The target is a secreted protein, with the sequence: MTARPLLLIDVDGPLNPYAAPPHRRPDGYQTHRTRPSGWDQPWQKPLRVWLNPAHGPALLALPFDLVWCTTWACEANEWIGPHIGLPELPVIEWPEDARQQRPGGVFWKTEHVVKWAAGRPFAWIDDDFTDADREFVSASHDGPALLHFVSPRLGLLPADFDTLAVWAATNKEM

The starting nanobody, numbered sequentially rather than by an antibody scheme, is: QVQLVESGGGLVQAGGSLRLSCAASGSLASAKIVGWYRQAPGKQRELVAAIFDKRPPDYADSVKGRFTLSRDNAKNTVYLQMNSLKPEDTAVYYCNVKRSGEYWGQGTQVTVSS

Modelled complex:
């Protein structure tokens, strides 16, 4: 075994359950108010995120190299990671002219993820992909991949960490 | 580069409705922020409505309940449905997209007569 598989992490959905009822913060979550670039004017209400501080340690305990795979881009390291105990992580940068979604419902990130991973084994947690994306990855990625859906109403649950851990163990060569 | 083209503006009586459209040449699904701003003569440009990533839209207090921002990522288009229009809504309306860079349309005039 030479390199750990990647874990590609979206913020909104897996870490921030943005679709949860807005007046009922889920148990274990804390409220943070952010002013990322483009949402930082004094008259503008800060952008609310709900984050669970247990998630950072749980992610770090998994046998993955963690990577931000999010529209927050490098600002995930400023506004998100510190609140959940994550160190600075590598970030997938999106092309300025990112393509529209492909025919057949393939999510816009998916092609770029495959290119970035470049055959390295990866798991990806997000709330926006479907079986169309799994088929695209199967056809175009030369290594193992797990596209693991996380509900944007719930965020990461203990069973999700179990699934990721099992996948990592199965794809770890000895 | 993203090019943005607004349409749907015009002259309307108070109490009427208009729907603005913004067609984008690049992917809106990958945008960090998508929104509408407006600028009345002699005033500063102000936020009307915006979406951060995939969250529900946020609205200026002056338009809340009357305007609805939506987008169709398949058509790469952002919409602003404007109902119960008032003379105070008269302005040039601009589509705005933020990714790594910031992009603006040329604007579309909305004029609400009393």
């Amino acid at each position: 075994m030479t390199a750990r598989p990647l874990l590609l992490i979206d913020v909104d959905g897996p870490l921030n359950p943005y679709a949860a009822p807005p007046h009922r913060r889920p148990d274990g979550y804390q409220t943070h108010r952010t002013r990322p670039s483009g949402w930082d004017q004094p008259w503008q209400k800060p952008l609310r995120v709900w984050l669970n501080p247990a998630h950072g340690p749980a992610l770090l305990a998994l046998p993955f190299d963690l990577v931000w795979c999010t529209t927050w881009a490098c600002e995930a390291n400023e506004w998100i990671g510190p609140h959940i105990g994550l160190p600075e992580l590598p970030v997938i940068e999106w092309p300025e002219d990112a393509r529209q979604q492909r025919p057949g419902g393939v999510f816009w990130k998916t092609e770029h993820v495959v290119k970035w991973a470049a055959g390295r084994p990866f798991a990806w947690i997000d709330d926006d992909f479907t079986d169309a994306d799994r088929e695209f990855v199967s056809a175009s990625h030369d290594g193992p991949a797990l596209l693991h859906f996380v509900s944007p109403r719930l965020g990461l649950l203990p069973a999700d960490f179990d699934t990721l851990a099992v996948w990592a163990a199965t794809n770890k060569e000895m | 580069q993203v090019q943005l083209v607004e349409s749907g503006g015009g002259l309307v009586q108070a109490g009427g409705s208009l729907r603005l459209s913004c067609a984008a040449s690049g992917s809106l699904a990958s945008a960090k922020i998508v929104g509408w701003y407006r600028q009345a003569p002699g005033k500063q440009r102000e936020l009307v409505a915006a979406i951060f990533d995939k969250r529900p839209p946020d609205y200026a207090d002056s338009v809340k309940g009357r305007f609805t921002l939506s987008r169709d990522n398949a058509k790469n288009t952002v919409y602003l449905q404007m109902n119960s229009l008032k003379p105070e809504d008269t302005a040039v309306y601009y589509c705005n997209v933020k990714r790594s860079g910031e992009y603006w349309g040329q604007g579309t005039q909305v004029t609400v007569s009393s």

All structures and binding changes here are computed predictions, not laboratory measurements.

## Y103L in CDR3

Binder Y103 lies against target E96 and hydrogen-bonds to it. With the starting design as the reference, Y103L lowers predicted affinity. Leucine makes no lasting contact with the target, and binder K32 loses its hydrogen bond to the backbone of target S37. The shorter side chain, with no hydroxyl, probably cannot engage E96, so Y103 stays.

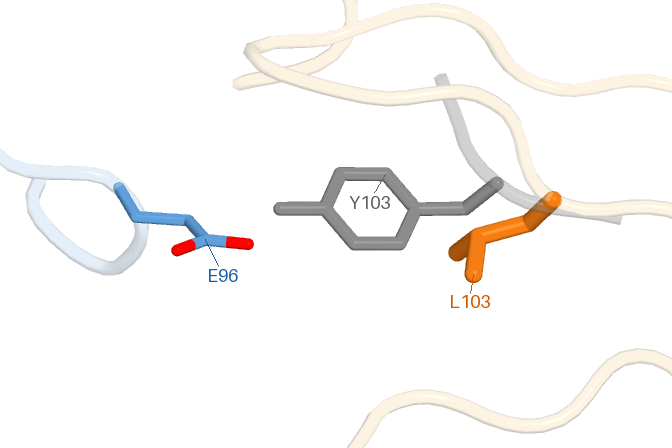
Y103L beside target E96, with the old side chain gray, the new one orange and target residues blue. Dashes in these pictures mark polar contacts in a single prediction; the text counts only contacts that most of the models share.

## R55L in CDR2

Binder R55 forms a salt bridge with target D12, rests on target L47 and hydrogen-bonds to the backbone of target R48. With R55L installed, the nanobody is predicted to be a superior binder. Leucine fits against target D12, Y18 and L47. The pose shifts, bringing binder P56 onto Y18 and taking binder A29 and S30 off target W108. A compact nonpolar group seems to suit this partly hydrophobic site well enough to outweigh the lost polar bonds. R55L becomes the reference.

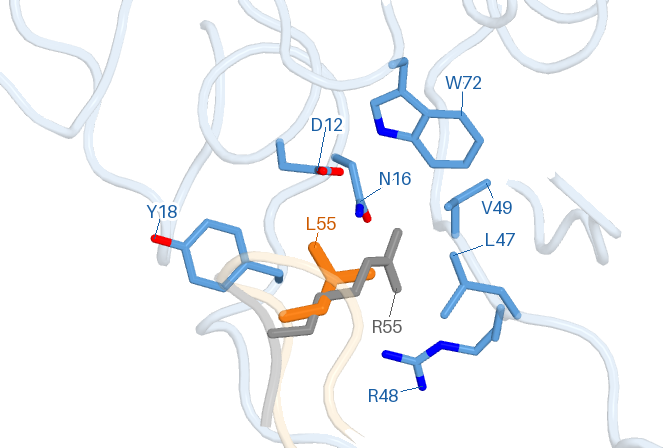
R55L among target D12, Y18, L47 and R48.

## S30A in CDR1

Binder S30 now only grazes target E96 and R99. The modelled grip of the S30A variant neither tightens nor loosens. Alanine still brushes R99, which suggests that the serine hydroxyl contributes little here. The reference keeps S30.

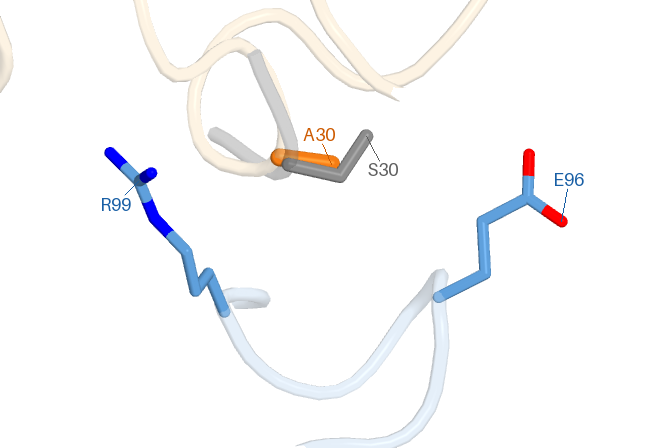
S30A near target E96 and R99.

## I33E in CDR1

Binder I33 sits against target G38 and W39. Relative to the reference, I33E sharply lowers predicted affinity. The variant has no reliable pose, so its contacts cannot be read. A carboxylate is probably costly to bury against a glycine and a tryptophan ring, and I33 stays.

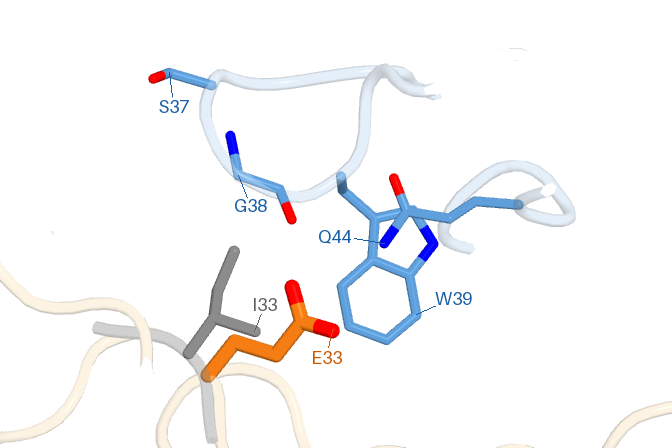
I33E beside target G38 and W39.

## S30W in CDR1

S30W puts a large ring in place of the binder serine that skims target E96 and R99. The variant is expected to be an equivalent binder. Tryptophan leans on target R99 and bonds to it through its own backbone, while binder Y59 and K98 gain hydrogen bonds to target K45 and G38. These additions bring no predicted benefit. With alanine also tolerated, position 30 looks like a permissive edge of the interface, and S30 stays.

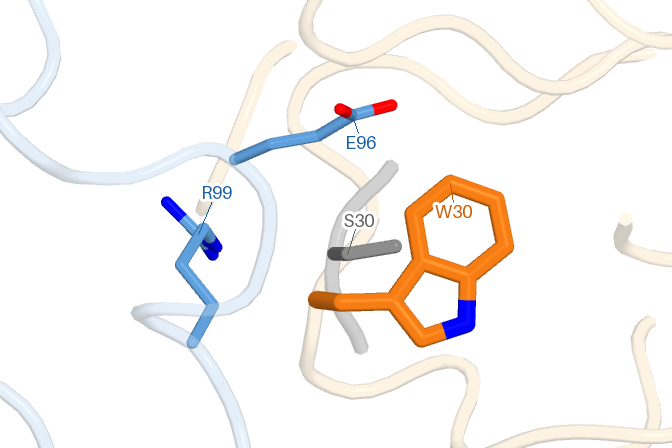
S30W near target E96 and R99.

## L55Y in CDR2

Binder L55 nestles against target D12, Y18 and L47. The predicted grip of the L55Y variant loosens greatly. Tyrosine hydrogen-bonds to target D12 and N16 but gives up Y18. Binder F52, D53 and D58 also lose their packing on target W72, T71 and W39, respectively. The rigid ring probably displaces the surrounding loop in a way that leucine and the flexible arginine do not. L55 is retained.

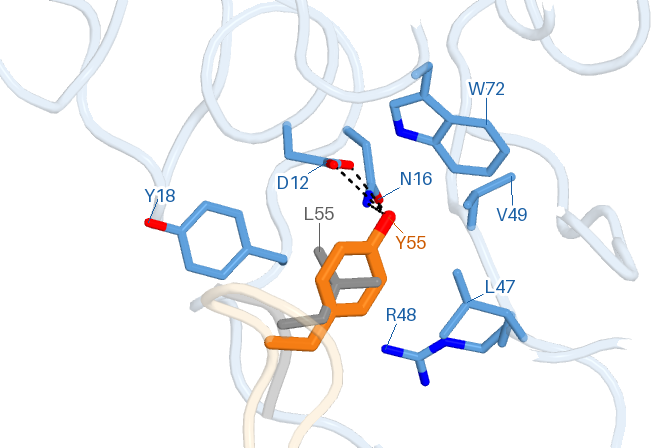
L55Y among target D12, N16, Y18, L47 and W72.

## D58F in CDR2

Binder D58 touches target W39 and forms a salt bridge with target K45. Against the reference, D58F reduces computed affinity. Phenylalanine keeps the W39 contact but cannot pair with the lysine. The ring apparently does not make up for the missing charge, so D58 stays.

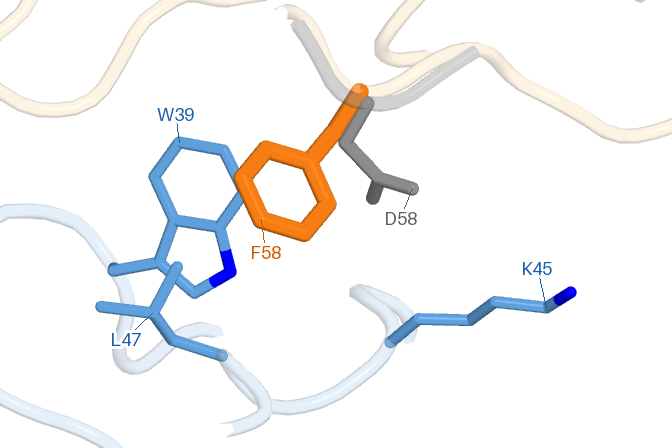
D58F near target W39 and K45.

## A29S in CDR1

Binder A29 makes only a glancing contact with target R99. With A29S installed, the nanobody is predicted to bind about as well as the reference. Serine forms hydrogen bonds with target R99 and Q101, but these may simply replace bonds to water. The substitution is not carried forward.

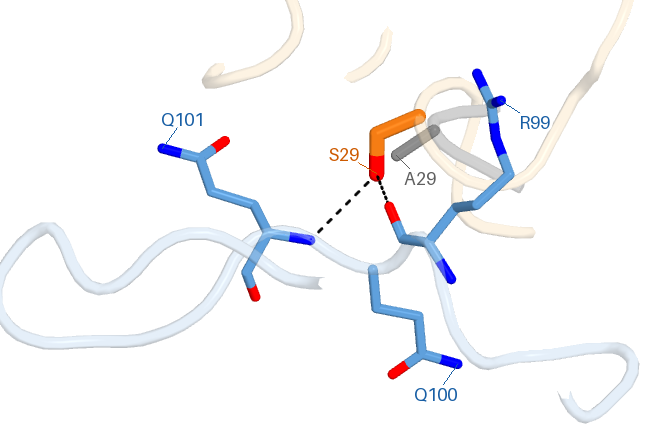
A29S beside target R99, Q100 and Q101.

## I33L in CDR1

I33L exchanges the binder isoleucine on target G38 and W39 for its isomer. The modelled grip loosens severely. Leucine touches the same two residues, and binder L47 gains a contact with target W43, so the contacts do not explain the loss. Taken with I33E, this suggests that the site needs isoleucine's β-branched shape as well as its hydrophobicity. I33 remains.

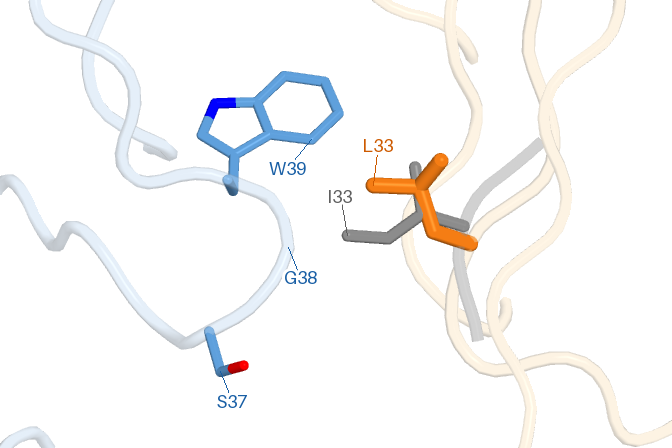
I33L beside target S37, G38 and W39.

## R99Y in CDR3

Binder R99 scarcely reaches target E96 in the reference. From that baseline, R99Y raises predicted affinity. Tyrosine settles against E96, binder A29 and S30 return to target W108, and binder K32 regains its bond to the backbone of target S37, although binder P56 leaves target Y18. The ring may offer a steadier surface than the mobile arginine and help seat neighboring CDR1. The design with both R55L and R99Y becomes the reference.

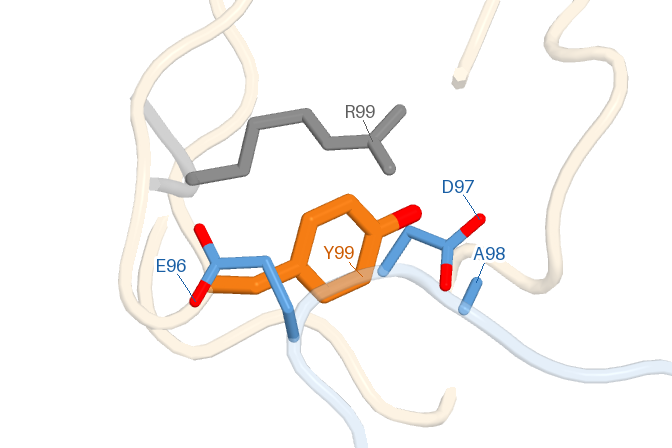
R99Y beside target E96, D97 and A98.

## S27K in CDR1

Binder S27 lightly touches target R99 and Q101. With S27K installed, the nanobody is expected to be an inferior binder. Lysine lies against target Q100, and binder D58 picks up a salt bridge with target K45. These contacts do not account for the decline, though a positive charge near target R99 may be unfavorable. S27 stays.

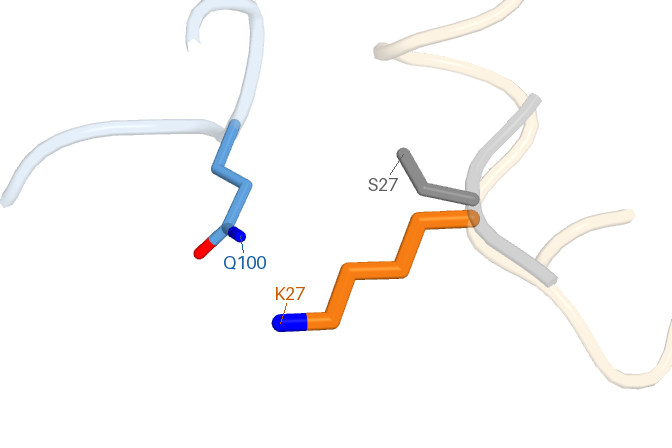
S27K near target Q100, with the old binder laid onto the new pose.

## A29F in CDR1

In the current reference, binder A29 hydrogen-bonds through its backbone to target W108. The computed grip of the A29F variant weakens. Phenylalanine spreads across target R99, Q100, Q101 and W108, but the backbone bond to W108 disappears. Binder S30 trades W108 for a bond to target R99, and binder D53 comes off target D12. Since the small serine was tolerated earlier, bulk is the likely problem. A29 is kept.

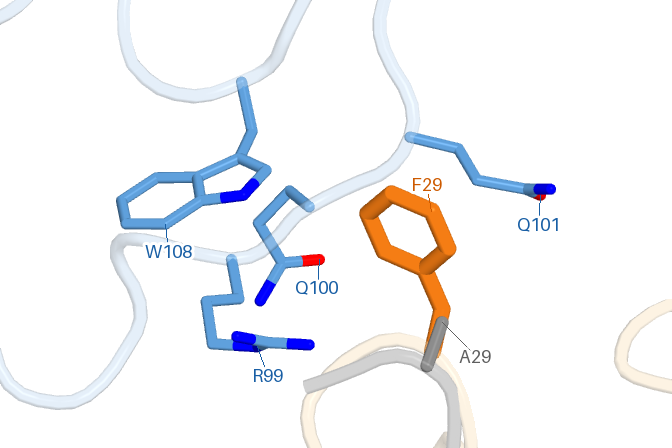
A29F among target R99, Q100, Q101 and W108, with the old binder laid onto the new pose.

## D53P in CDR2

Binder D53 hydrogen-bonds to target T71 and touches target D12, despite lying close to the negative charges of both D10 and D12. Compared with the reference, D53P lowers predicted affinity by a wide margin. Proline touches T71 without bonding to it, and binder K32 loses its bond to target S37. Any relief from charge repulsion seems outweighed by the missing bonds or by strain in the loop that carries binder K54. D53 stays.

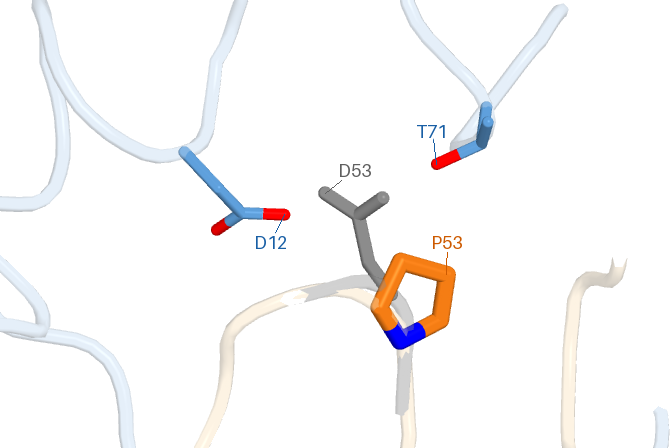
D53P beside target D12 and T71.

## L55E in CDR2

L55E places an acid where the binder leucine meets target D12, Y18 and L47. The variant is predicted to be a far inferior binder. It yields no trustworthy pose, but repulsion from D12 and burial of charge against Y18 and L47 are plausible causes. Arginine, with the opposite charge, could at least pair with D12. L55 stays.

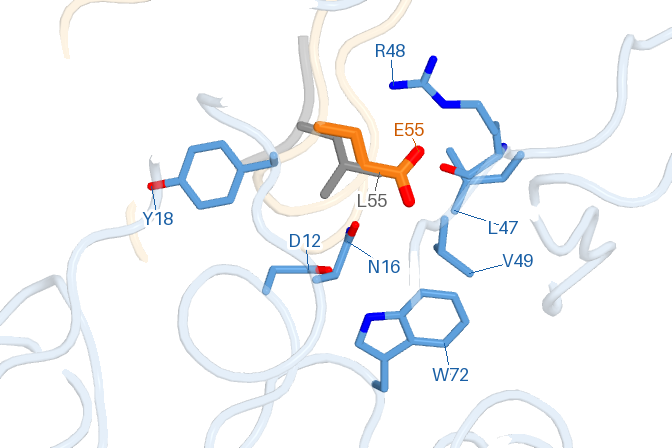
L55E among target D12, Y18 and L47, with the variant laid onto the earlier design's pose.

## G26P in CDR1

Binder G26 has no persistent contact with the target. The predicted grip of the G26P variant slackens. Proline just brushes target Q100, while binder D53 loses its packing on target D12 and binder D58 gains a salt bridge to target K45. The contacts give no clear cause, though proline may restrict a backbone shape that glycine allows. G26 is retained.

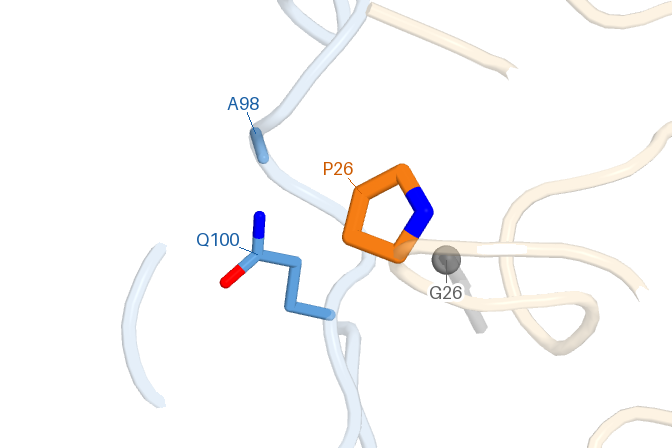
G26P near target A98 and Q100.

## What the target wants from a binder

The best design carries R55L and R99Y. It ranks far above the start in predicted binding, and its interface is modelled with confidence. Its sequence is: QVQLVESGGGLVQAGGSLRLSCAASGSLASAKIVGWYRQAPGKQRELVAAIFDKLPPDYADSVKGRFTLSRDNAKNTVYLQMNSLKPEDTAVYYCNVKYSGEYWGQGTQVTVSS

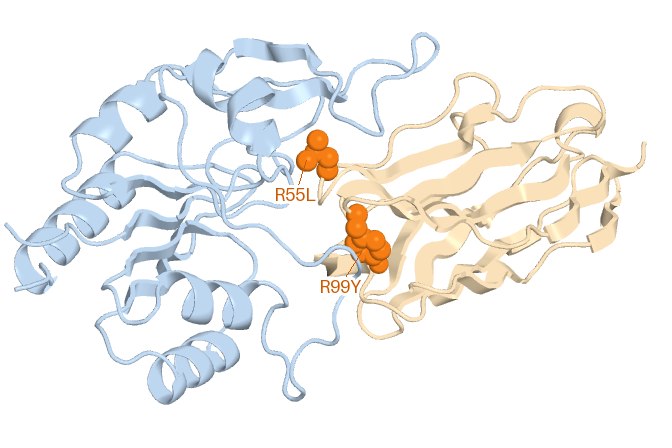
The final complex, with the target pale blue, the binder pale orange and the substituted side chains as orange spheres.

The predictions favor nonpolar side chains of the right shape at the center of the interface: isoleucine at binder position 33 on target G38 and W39, and leucine at binder position 55 against target D12, Y18 and L47. Binder F52 packs among target P36, W39, L47 and W72, and binder K54 pairs with the acidic cluster of target D10, D126, D127 and D128. Both look central, although neither was varied.

Around this core, the predictions favor tyrosine at binder position 99 against target E96, and retaining binder Y103. They also favor aspartate at binder position 53, which bonds to target T71, and at 58, near target W39 and K45. Binder position 29 does best with a small residue, while position 30 tolerates both small and large ones.

The changes predicted to weaken binding most are glutamate at binder position 33 or 55, leucine at 33, tyrosine at 55 and proline at 53. Proline at 26, lysine at 27 and phenylalanine at 29 or 58 are also disfavored. Extra contacts from binder positions 26 to 30 bring no predicted gain in any of the variants tried there.